The starting design was an antibody Fv modelled against the bacterial UPF0434 protein dsat_2422, with both variable domains gripping a site made largely of loops. No binder described here was made or tested; structures and binding effects alike are predictions.

Target sequence: MALNPELLQILVCPRCKADIELTPEEDGLICRACGVAYPIVDDIPVMLVEEAIPLNEWEEKRPSAKK

Starting design: VH: QVQLQQPGAELVKPGASVKLSCKASGYTFTDISANWVKQRPGQGLEWIGNVFSDFNLINYNEKFKNKATLTVDTSSSTAYMQLSSLTSDDSAFYYCVRLEGILWAYWGQGTLVTVSA VL: EIVMTQAAPSVPVTPGESVSISCRSSKSLRLSKGNTYLNWFLQRPGQSPQLLIYRASDRYSGVPDRFSGSGSETAFTLRTSRVEAEDVGVYYCMQNVEALATFGSGTKLELK

Computed backbone of the complex, before any changes:
Amino acid sequence: MALNPELLQILVCPRCKADIELTPEEDGLICRACGVAYPIVDDIPVMLVEEAIPLNEWEEKRPSAKK
Amino acid sequence: QVQLQQPGAELVKPGASVKLSCKASGYTFTDISANWVKQRPGQGLEWIGNVFSDFNLINYNEKFKNKATLTVDTSSSTAYMQLSSLTSDDSAFYYCVRLEGILWAYWGQGTLVTVSA
Amino acid sequence: EIVMTQAAPSVPVTPGESVSISCRSSKSLRLSKGNTYLNWFLQRPGQSPQLLIYRASDRYSGVPDRFSGSGSETAFTLRTSRVEAEDVGVYYCMQNVEALATFGSGTKLELK
Repeated sequence: MALNPELLQILVCPRCKADIELTPEEDGLICRACGVAYPIVDDIPVMLVEEAIPLNEWEEKRPSAKK
Repeated sequence: QVQLQQPGAELVKPGASVKLSCKASGYTFTDISANWVKQRPGQGLEWIGNVFSDFNLINYNEKFKNKATLTVDTSSSTAYMQLSSLTSDDSAFYYCVRLEGILWAYWGQGTLVTVSA
Repeated sequence: EIVMTQAAPSVPVTPGESVSISCRSSKSLRLSKGNTYLNWFLQRPGQSPQLLIYRASDRYSGVPDRFSGSGSETAFTLRTSRVEAEDVGVYYCMQNVEALATFGSGTKLELK
């Protein structure tokens, strides 16, 4: 089930409040300014600073890669 | 009201290292994330890297990856940048910058590093 | 890397004039929600840079309203009406649309 588009419009980076963008695989939300992505697990965005994954580690650690 | 305290100057010899400090005051926050910027005298600005203390994340400009080492000390609200293997090209002002959200609002006065043989 | 270009290295001014300073980026600084992550700084002689404009057009707290920013995507303008002596210095544009921040080369505002 895809993430609700209306929710995407209101979500911001919890750290810097900048706009976030969906990853191409739709398994994360990128904050380009911070250089991290927040995982989406079972269609639930994990918008917690401590769960953010650096973009240079994203391909290895993203939710879909672990399956 | 927010103040970032940096030493005014450092005189160092080629080949040595220097550790620059940036102490925040006037804050009540526990987060001491910082950005570092280089400016050679009379020239432009270059981003070196940052530390996000709350992400436990350090980002480097590739140009400075083997030159700079960024750390933080949360107990003293101080961010540090160590510059290694100094050459005359490292002579510059070095600013610390703290963000207000995404805003580059709080700049230290800069430390002038002079590398002199 | 996003390259920021300020074509004019300096602009001579007479106090009271209005001036514009231009900046271009090699890539769009606009994200999907329409926000544009372009900033302007003033560095007065002997001082550190200070933030003037963020998100292309938003004035930072305490910045006089004679400063305004405009532009979109890749082309940006900082305007100051009624230039004052304390406006002398070097103006830098900077993008923070991504973590690797980059600055323009600066445009010096000089009294004639």

Heavy- and light-chain residues carry the prefixes H: and L:, and target residues have none. Numbering is sequential along each chain.

The heavy chain surrounded the target's R15, with salt bridges from H:D31 and H:D54 and a hydrogen bond from H:S33. Beside them, H:F55 lay on a mostly hydrophobic patch that included V36, Y38 and V49. In the light chain, CDR-L1 gathered around D19, while L:E98 in CDR-L3 paired with R32. Each candidate was compared with its parent, the best design up to that point.

## Candidate 1: H:D54K and L:G34R

With H:D54K and L:G34R, interaction with the target was predicted to be disfavoured. The variant could not be placed reliably, leaving its new contacts unknown. H:D54 had paired with R15 and rested against V49, so a lysine probably replaced attraction with repulsion. L:G34 had only grazed D19, and a bulky arginine there may have added to the cost. The starting design remained the parent.

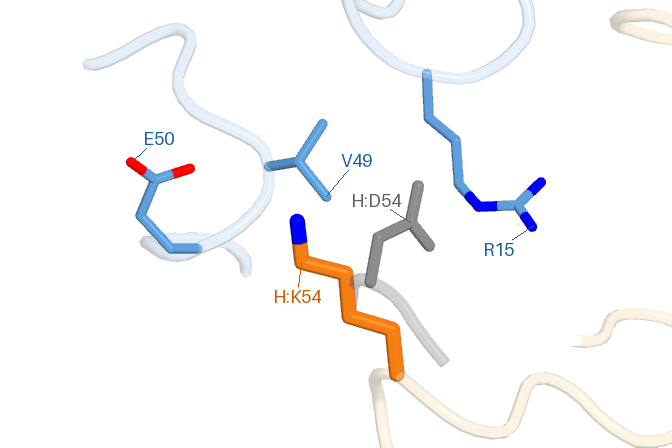
H:D54K near R15, V49 and E50, with the old side chain gray, the new one orange and target residues blue. Throughout, dashed lines are the polar contacts of just the one model drawn; the text goes by what most predictions agree on, which may be fewer bonds.

## Candidate 2: H:L99R and L:K33Q

The pairing of H:L99R and L:K33Q was worth a look, because it improved predicted binding. Like the lysine before it, L:Q33 touched Q9 and D19 and hydrogen-bonded to the backbone of Q9 and L11. It also reached the backbone of L8 and bonded to D19 through its own main chain. An amide both donates and accepts hydrogen bonds, which may suit this exposed backbone.

H:L99 had made no lasting contact, and H:R99 brought a positive charge near R15, hardly an obvious benefit. The two effects could not be separated, and both substitutions were carried forward.

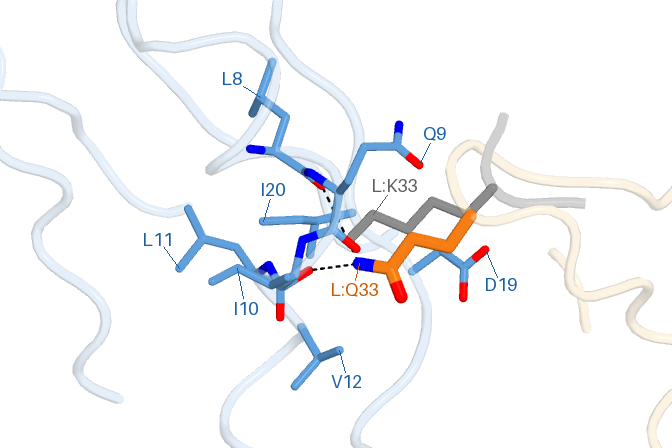
L:K33Q beside the target's L8, Q9, L11 and D19.

## Candidate 3: H:L57R and H:I102V

As for H:L57R with H:I102V, modelled binding suffered badly, and no dependable pose emerged. H:L57 had leaned on P54, and H:I102 on C16 and A33. Putting a charge at one nonpolar contact while shortening the side chain at the other plausibly loosened the fit. Neither substitution was kept.

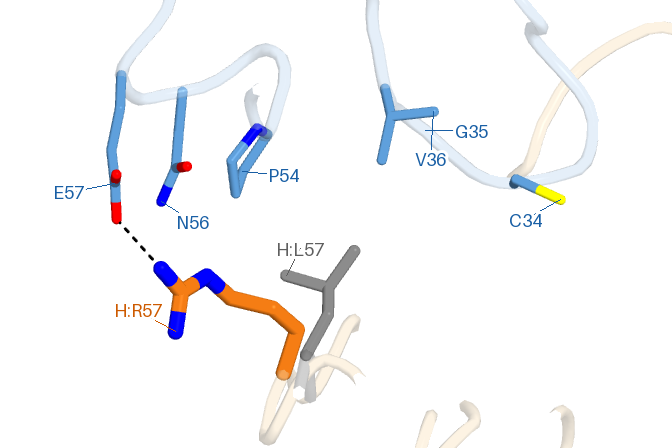
H:L57R with V36, P54 and neighbouring target residues.

## Candidate 4: H:D31W

Under H:D31W, the computed interaction was strongly disfavoured. The aspartate in CDR-H1 had formed a salt bridge with R15, which a large, neutral indole cannot reproduce. With the variant's pose uncertain, lost charge pairing and crowding were both possible causes. The parent stood.

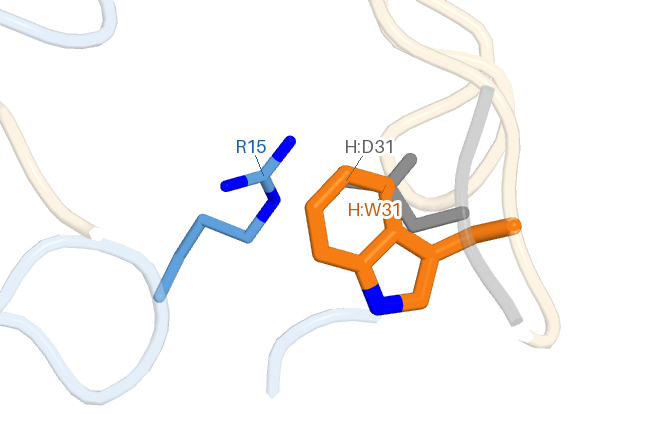
H:D31W next to the target's R15.

## Candidate 5: H:S33D and H:N56G

H:S33D with H:N56G merited attention, because it impaired predicted binding. H:S33 had hydrogen-bonded to R15, but the aspartate found no stable partner in this model. H:D31 also lost its salt bridge, H:D54 left V49 and H:F55 left C34, although H:I32 and H:I102 gained some packing.

Neither H:N56 nor H:G56 engaged the target steadily, but a flexible glycine may have unsettled CDR-H2. The pair was dropped.

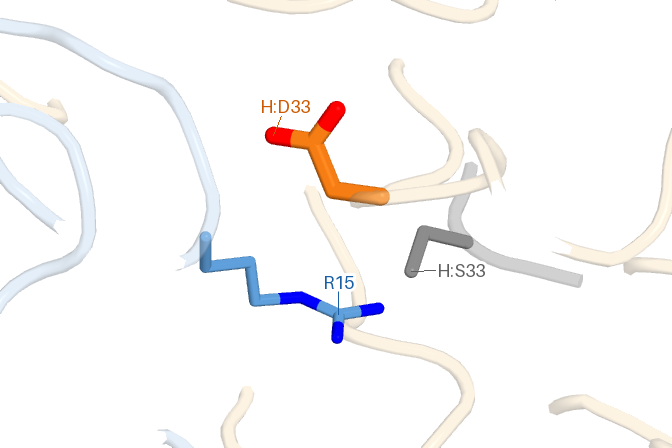
H:S33D beside the target's R15.

## Candidate 6: L:Y37P

In the case of L:Y37P, predicted binding suffered greatly. The tyrosine had packed against A18 and D19 and hydrogen-bonded to both the side chain and backbone of D19. Proline has neither that reach nor a hydroxyl, and it constrains the main chain, which may explain why no convincing complex was found. The tyrosine stayed.

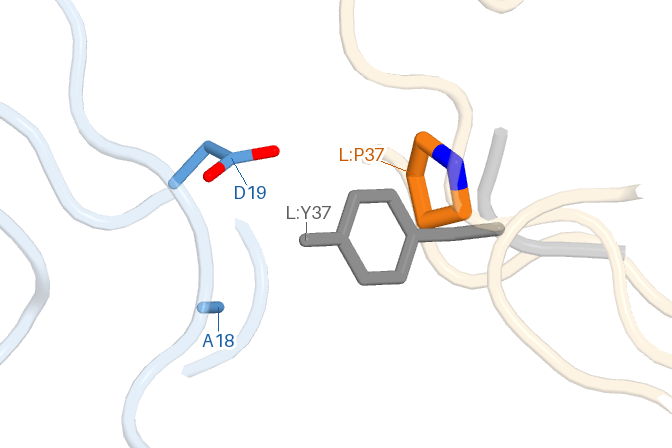
L:Y37P with the target's A18 and D19.

## Candidate 7: H:S33D and H:L103I

With H:S33D and H:L103I, interaction was predicted to be favoured. This time H:D33 lay against R15 and formed a salt bridge in place of the serine's hydrogen bond. H:I103, like the leucine, had no steady contact, while H:F52 lost its packing on R15 and H:F55 its packing on Y38.

The added charge pairing is a plausible explanation, but candidate 5 had the same aspartate and fared worse, so its value apparently depended on the accompanying substitution. Both changes entered the parent.

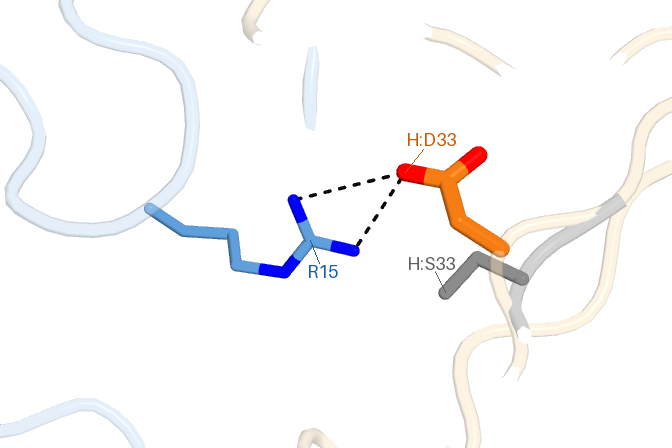
H:S33D and the target's R15.

## Candidate 8: H:D33Y and L:S32N

H:D33Y with L:S32N deserved a look, because it severely impaired modelled binding. The tyrosine merely brushed R15, where the aspartate had made a salt bridge. L:N32 preserved the serine's hydrogen bond to the I20 backbone but not its main-chain bond to D19, and H:I102 came away from A33. Both chains thus seemed to lose some grip, and the parent was retained.

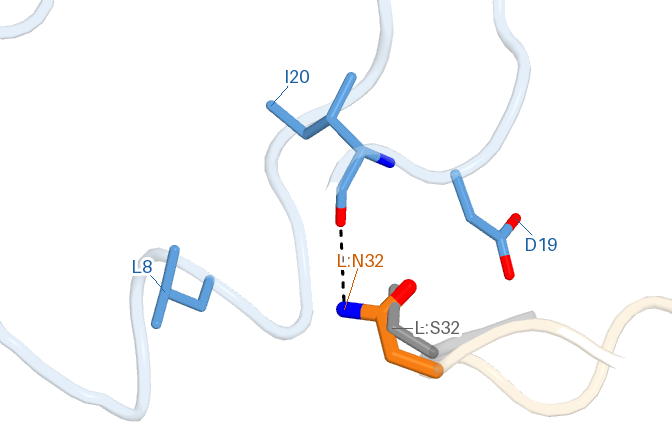
L:S32N among the target's L8, D19 and I20.

## Candidate 9: L:Y37R and L:E98Y

As for L:Y37R with L:E98Y, computed binding fell sharply, with no trustworthy pose. Arginine might seem a natural partner for D19, but it is unlikely to reproduce the tyrosine's ring packing and hydrogen-bond geometry. L:E98Y also removed the charge that had paired with R32. Either could have been responsible, and both were discarded.

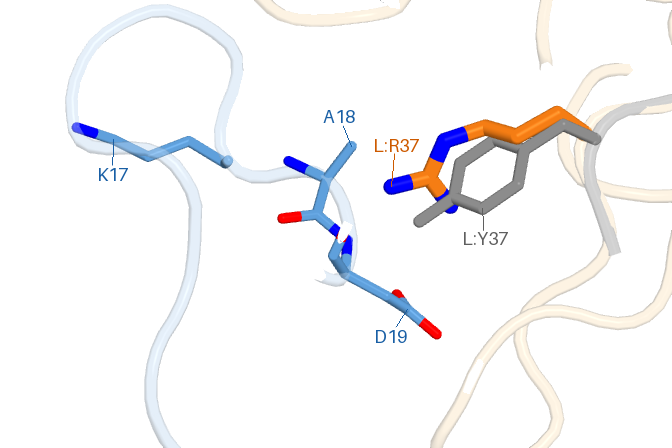
L:Y37R laid onto the parent's pose, near K17, A18 and D19.

## Candidate 10: H:D54A and H:R99N

Under H:D54A and H:R99N, the predicted interaction was disfavoured. Alanine gave up the salt bridge to R15 and scarcely reached either R15 or V49. H:N99 removed a positive charge near R15 but made no stable contact. Elsewhere, H:D31 lost its salt bridge, and H:I102 lost its backbone bond to C16 and its packing on A33. Any relief from repulsion seemed outweighed, and the parent stayed.

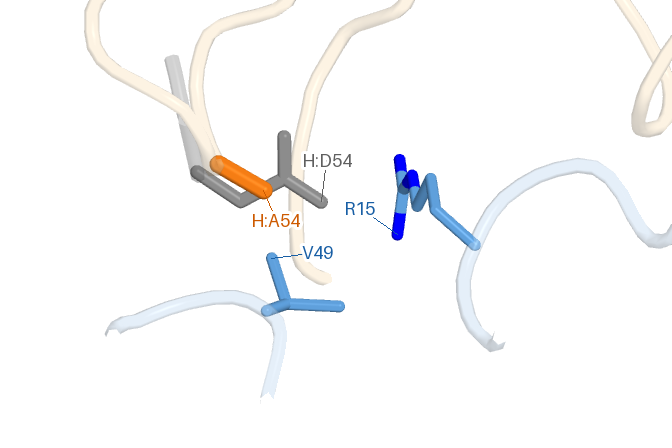
H:D54A facing the target's R15 and V49.

## Candidate 11: L:E98Q

L:E98Q was worth examining, because it weakened predicted binding. The glutamate had packed against R32 and formed a salt bridge, whereas glutamine offered only a hydrogen bond. A backbone bond between L:V97 and A33 also disappeared. Since the two side chains are nearly the same size, the comparison suggested that the charge mattered. The glutamate was kept.

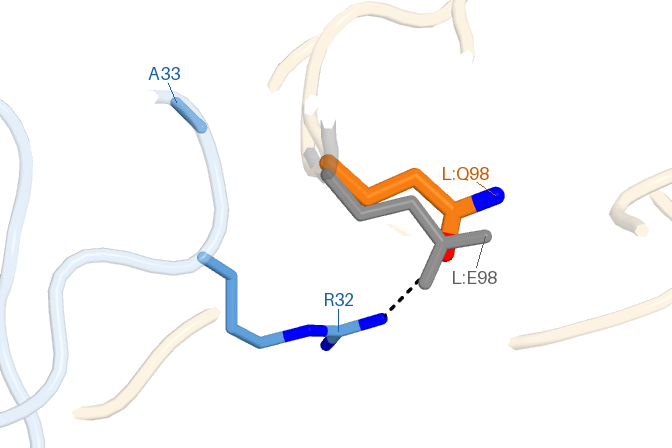
L:E98Q alongside the target's R32 and A33.

## Candidate 12: H:R99P and L:Q33K

For H:R99P with L:Q33K, modelled binding suffered heavily. The restored lysine touched D19 but made none of the glutamine's hydrogen bonds. H:P99 did not engage the target, and H:N59 gained a bond to the C34 backbone. H:I102 lost the same contacts as in candidate 10, hinting that H:R99 helped to position CDR-H3 despite its charge. Neither substitution was adopted.

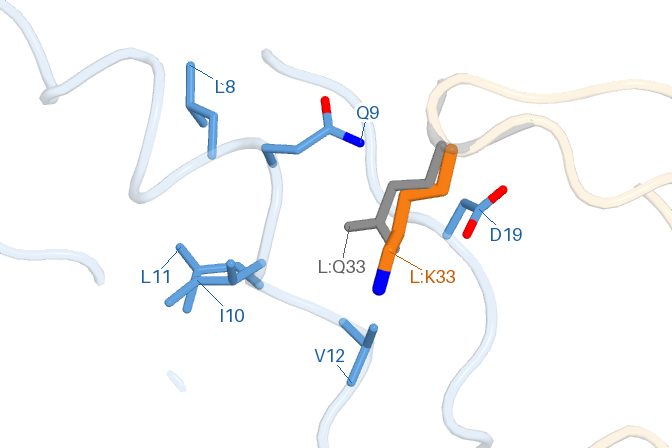
L:Q33K with the target's L8 to V12 and D19.

## Candidate 13: L:Y37W

With L:Y37W, interaction was expected to be disfavoured. Tryptophan only skimmed D19, losing the tyrosine's hydrogen bonds there and its packing against A18. Aromatic character alone seemed insufficient, and the position probably needed the size and hydroxyl of tyrosine. The parent was unchanged.

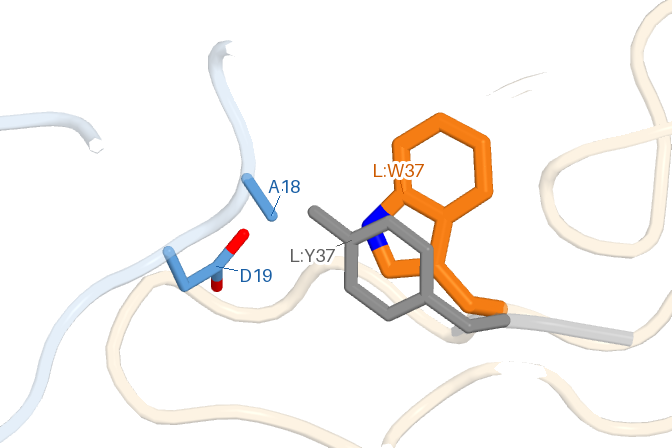
L:Y37W near the target's A18 and D19.

## Candidate 14: L:N96L and L:E98G

L:N96L with L:E98G was of interest because it greatly impaired predicted binding. No reliable pose was obtained. L:N96 had been only marginally in contact with A33, whereas L:E98 had held R32. Losing that salt bridge was a likely cost, as in candidate 11, though glycine's flexibility or the new leucine may also have disturbed CDR-L3. Both were set aside.

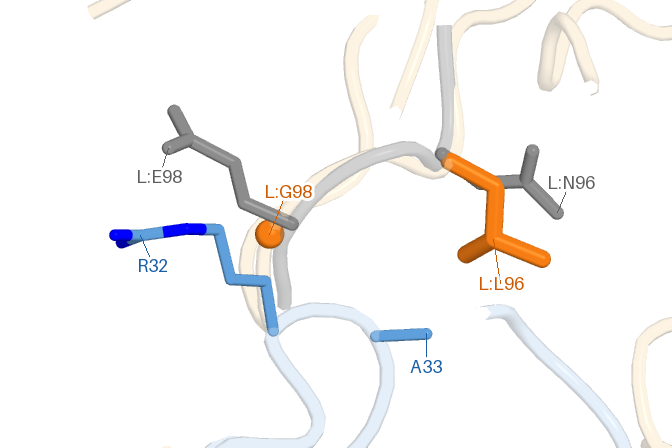
L:E98G and L:N96L with the target's R32 and A33.

## Candidate 15: H:L57K and H:I58V

In the case of H:L57K with H:I58V, computed binding dropped steeply, and the pose became uncertain. H:L57 had rested on P54, while H:I58 had no regular contact. As in candidate 3, a positive side chain seemed a poor replacement for the leucine, although neither candidate changed it alone. The parent held.

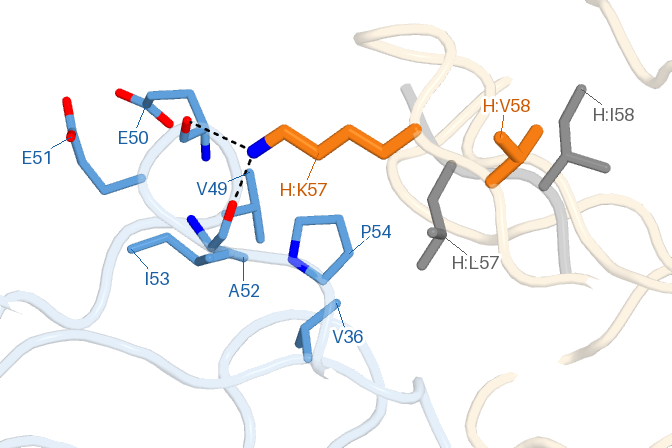
H:L57K and H:I58V near the target's V36 and V49 to P54.

## Candidate 16: L:Q33N

Under L:Q33N, interaction was predicted to be strongly disfavoured, and the complex could not be modelled with confidence. Asparagine retains the amide but is one methylene shorter. It may have been unable to reach the backbone of Q9 and L11 as glutamine had, a reminder that conservative substitutions can be costly where geometry is tight. The glutamine remained.

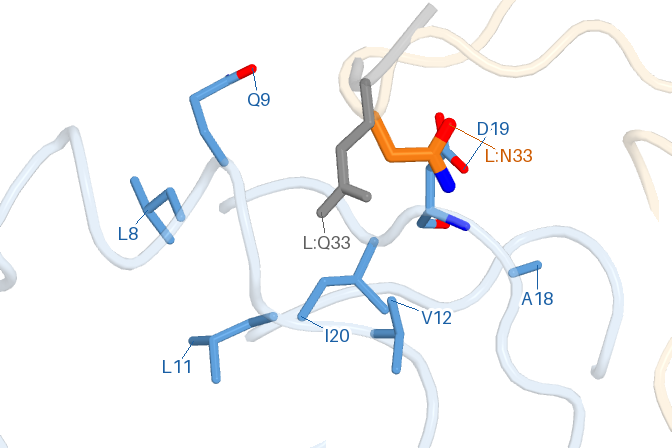
L:Q33N laid onto the parent's pose, near L8, Q9, L11 and D19.

## Candidate 17: L:A99Y

L:A99Y was worth a look, because it improved modelled binding. The alanine had made a backbone-to-backbone hydrogen bond with R32. Tyrosine kept that bond and added packing against G35. Glycine leaves its backbone exposed, so it probably offered a surface for the flat ring to cover. The substitution was carried forward.

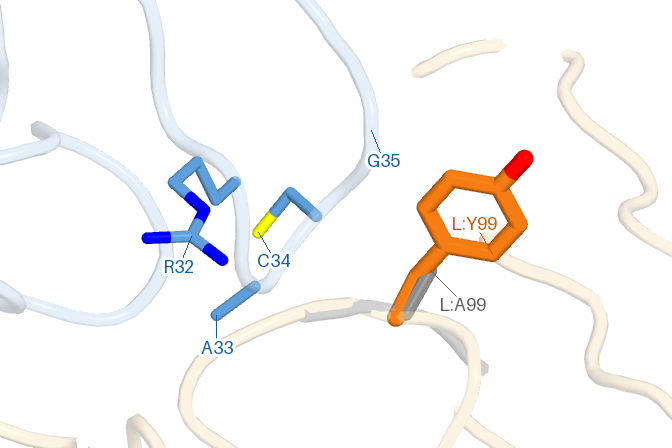
L:A99Y beside the target's R32, A33, C34 and G35.

## Candidate 18: H:F52W and H:F55L

As for H:F52W with H:F55L, predicted binding suffered. H:W52 kept C34 and additionally reached R15, but H:L55 held only R15 and A52, giving up C34, V36, Y38 and V49. H:D31 and H:D33 lost their salt bridges and H:D54 left V49, although L:S32 gained a backbone bond to D19. The leucine probably underfilled the patch, and the tryptophan may have shifted R15. Neither was kept.

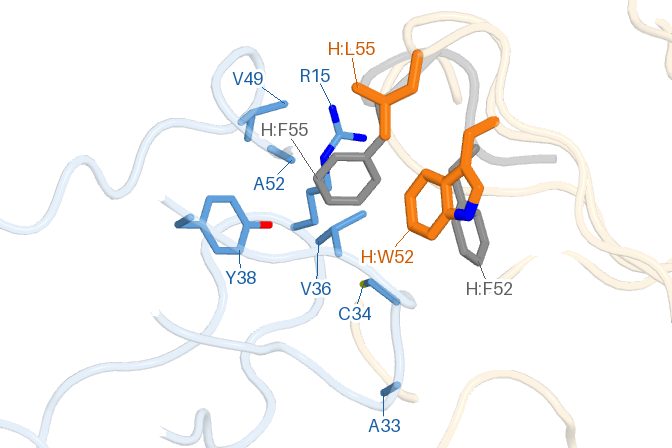
H:F55L and H:F52W with R15, C34, V36, Y38, V49 and A52.

## The final design and the target's preferences

The best design overall was candidate 17, carrying H:S33D, H:L99R, H:L103I, L:K33Q and L:A99Y. It was predicted to bind far better than the starting design, and its interface was modelled with confidence.

Final design: VH: QVQLQQPGAELVKPGASVKLSCKASGYTFTDIDANWVKQRPGQGLEWIGNVFSDFNLINYNEKFKNKATLTVDTSSSTAYMQLSSLTSDDSAFYYCVRREGIIWAYWGQGTLVTVSA VL: EIVMTQAAPSVPVTPGESVSISCRSSKSLRLSQGNTYLNWFLQRPGQSPQLLIYRASDRYSGVPDRFSGSGSETAFTLRTSRVEAEDVGVYYCMQNVEYLATFGSGTKLELK

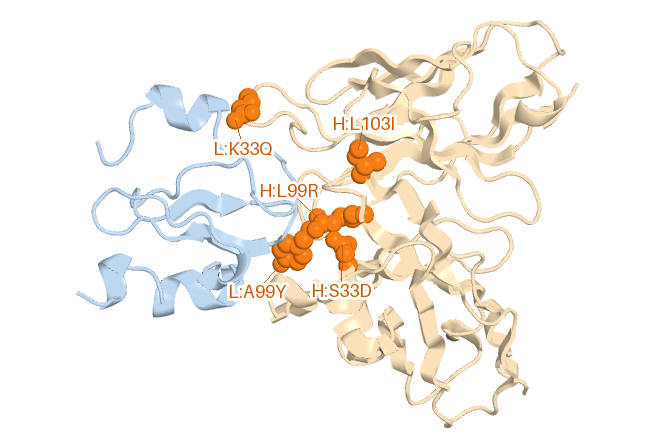
The whole final complex, with the target pale blue, the binder pale orange and side chains that differ from the start as orange spheres.

The predictions favoured acidic partners for the target's arginines: H:D31, H:D54 and, in a suitable context, H:D33 around R15, and L:E98 against R32. Around D19 and the backbone from L8 to L11, they favoured hydrogen-bonding side chains of particular reach, namely L:Y37 and L:Q33. Packing was best served by the rings of H:F55 on the hydrophobic patch and L:Y99 over G35, with aliphatic H:L57 on P54 and H:I102 on C16 and A33. Among these packing residues, only L:Y99 was assessed alone, and H:R99 and H:I103 were inherited without direct contacts that explained a benefit.

The models argued against removing or reversing the acidic charges, placing positive side chains against P54, shrinking the packing residues, and introducing proline or glycine into the binding loops, though much of that evidence came from paired substitutions. Even close relatives, as in L:Q33N, L:Y37W and L:E98Q, were predicted to weaken binding when they changed the length, shape or charge that a contact used.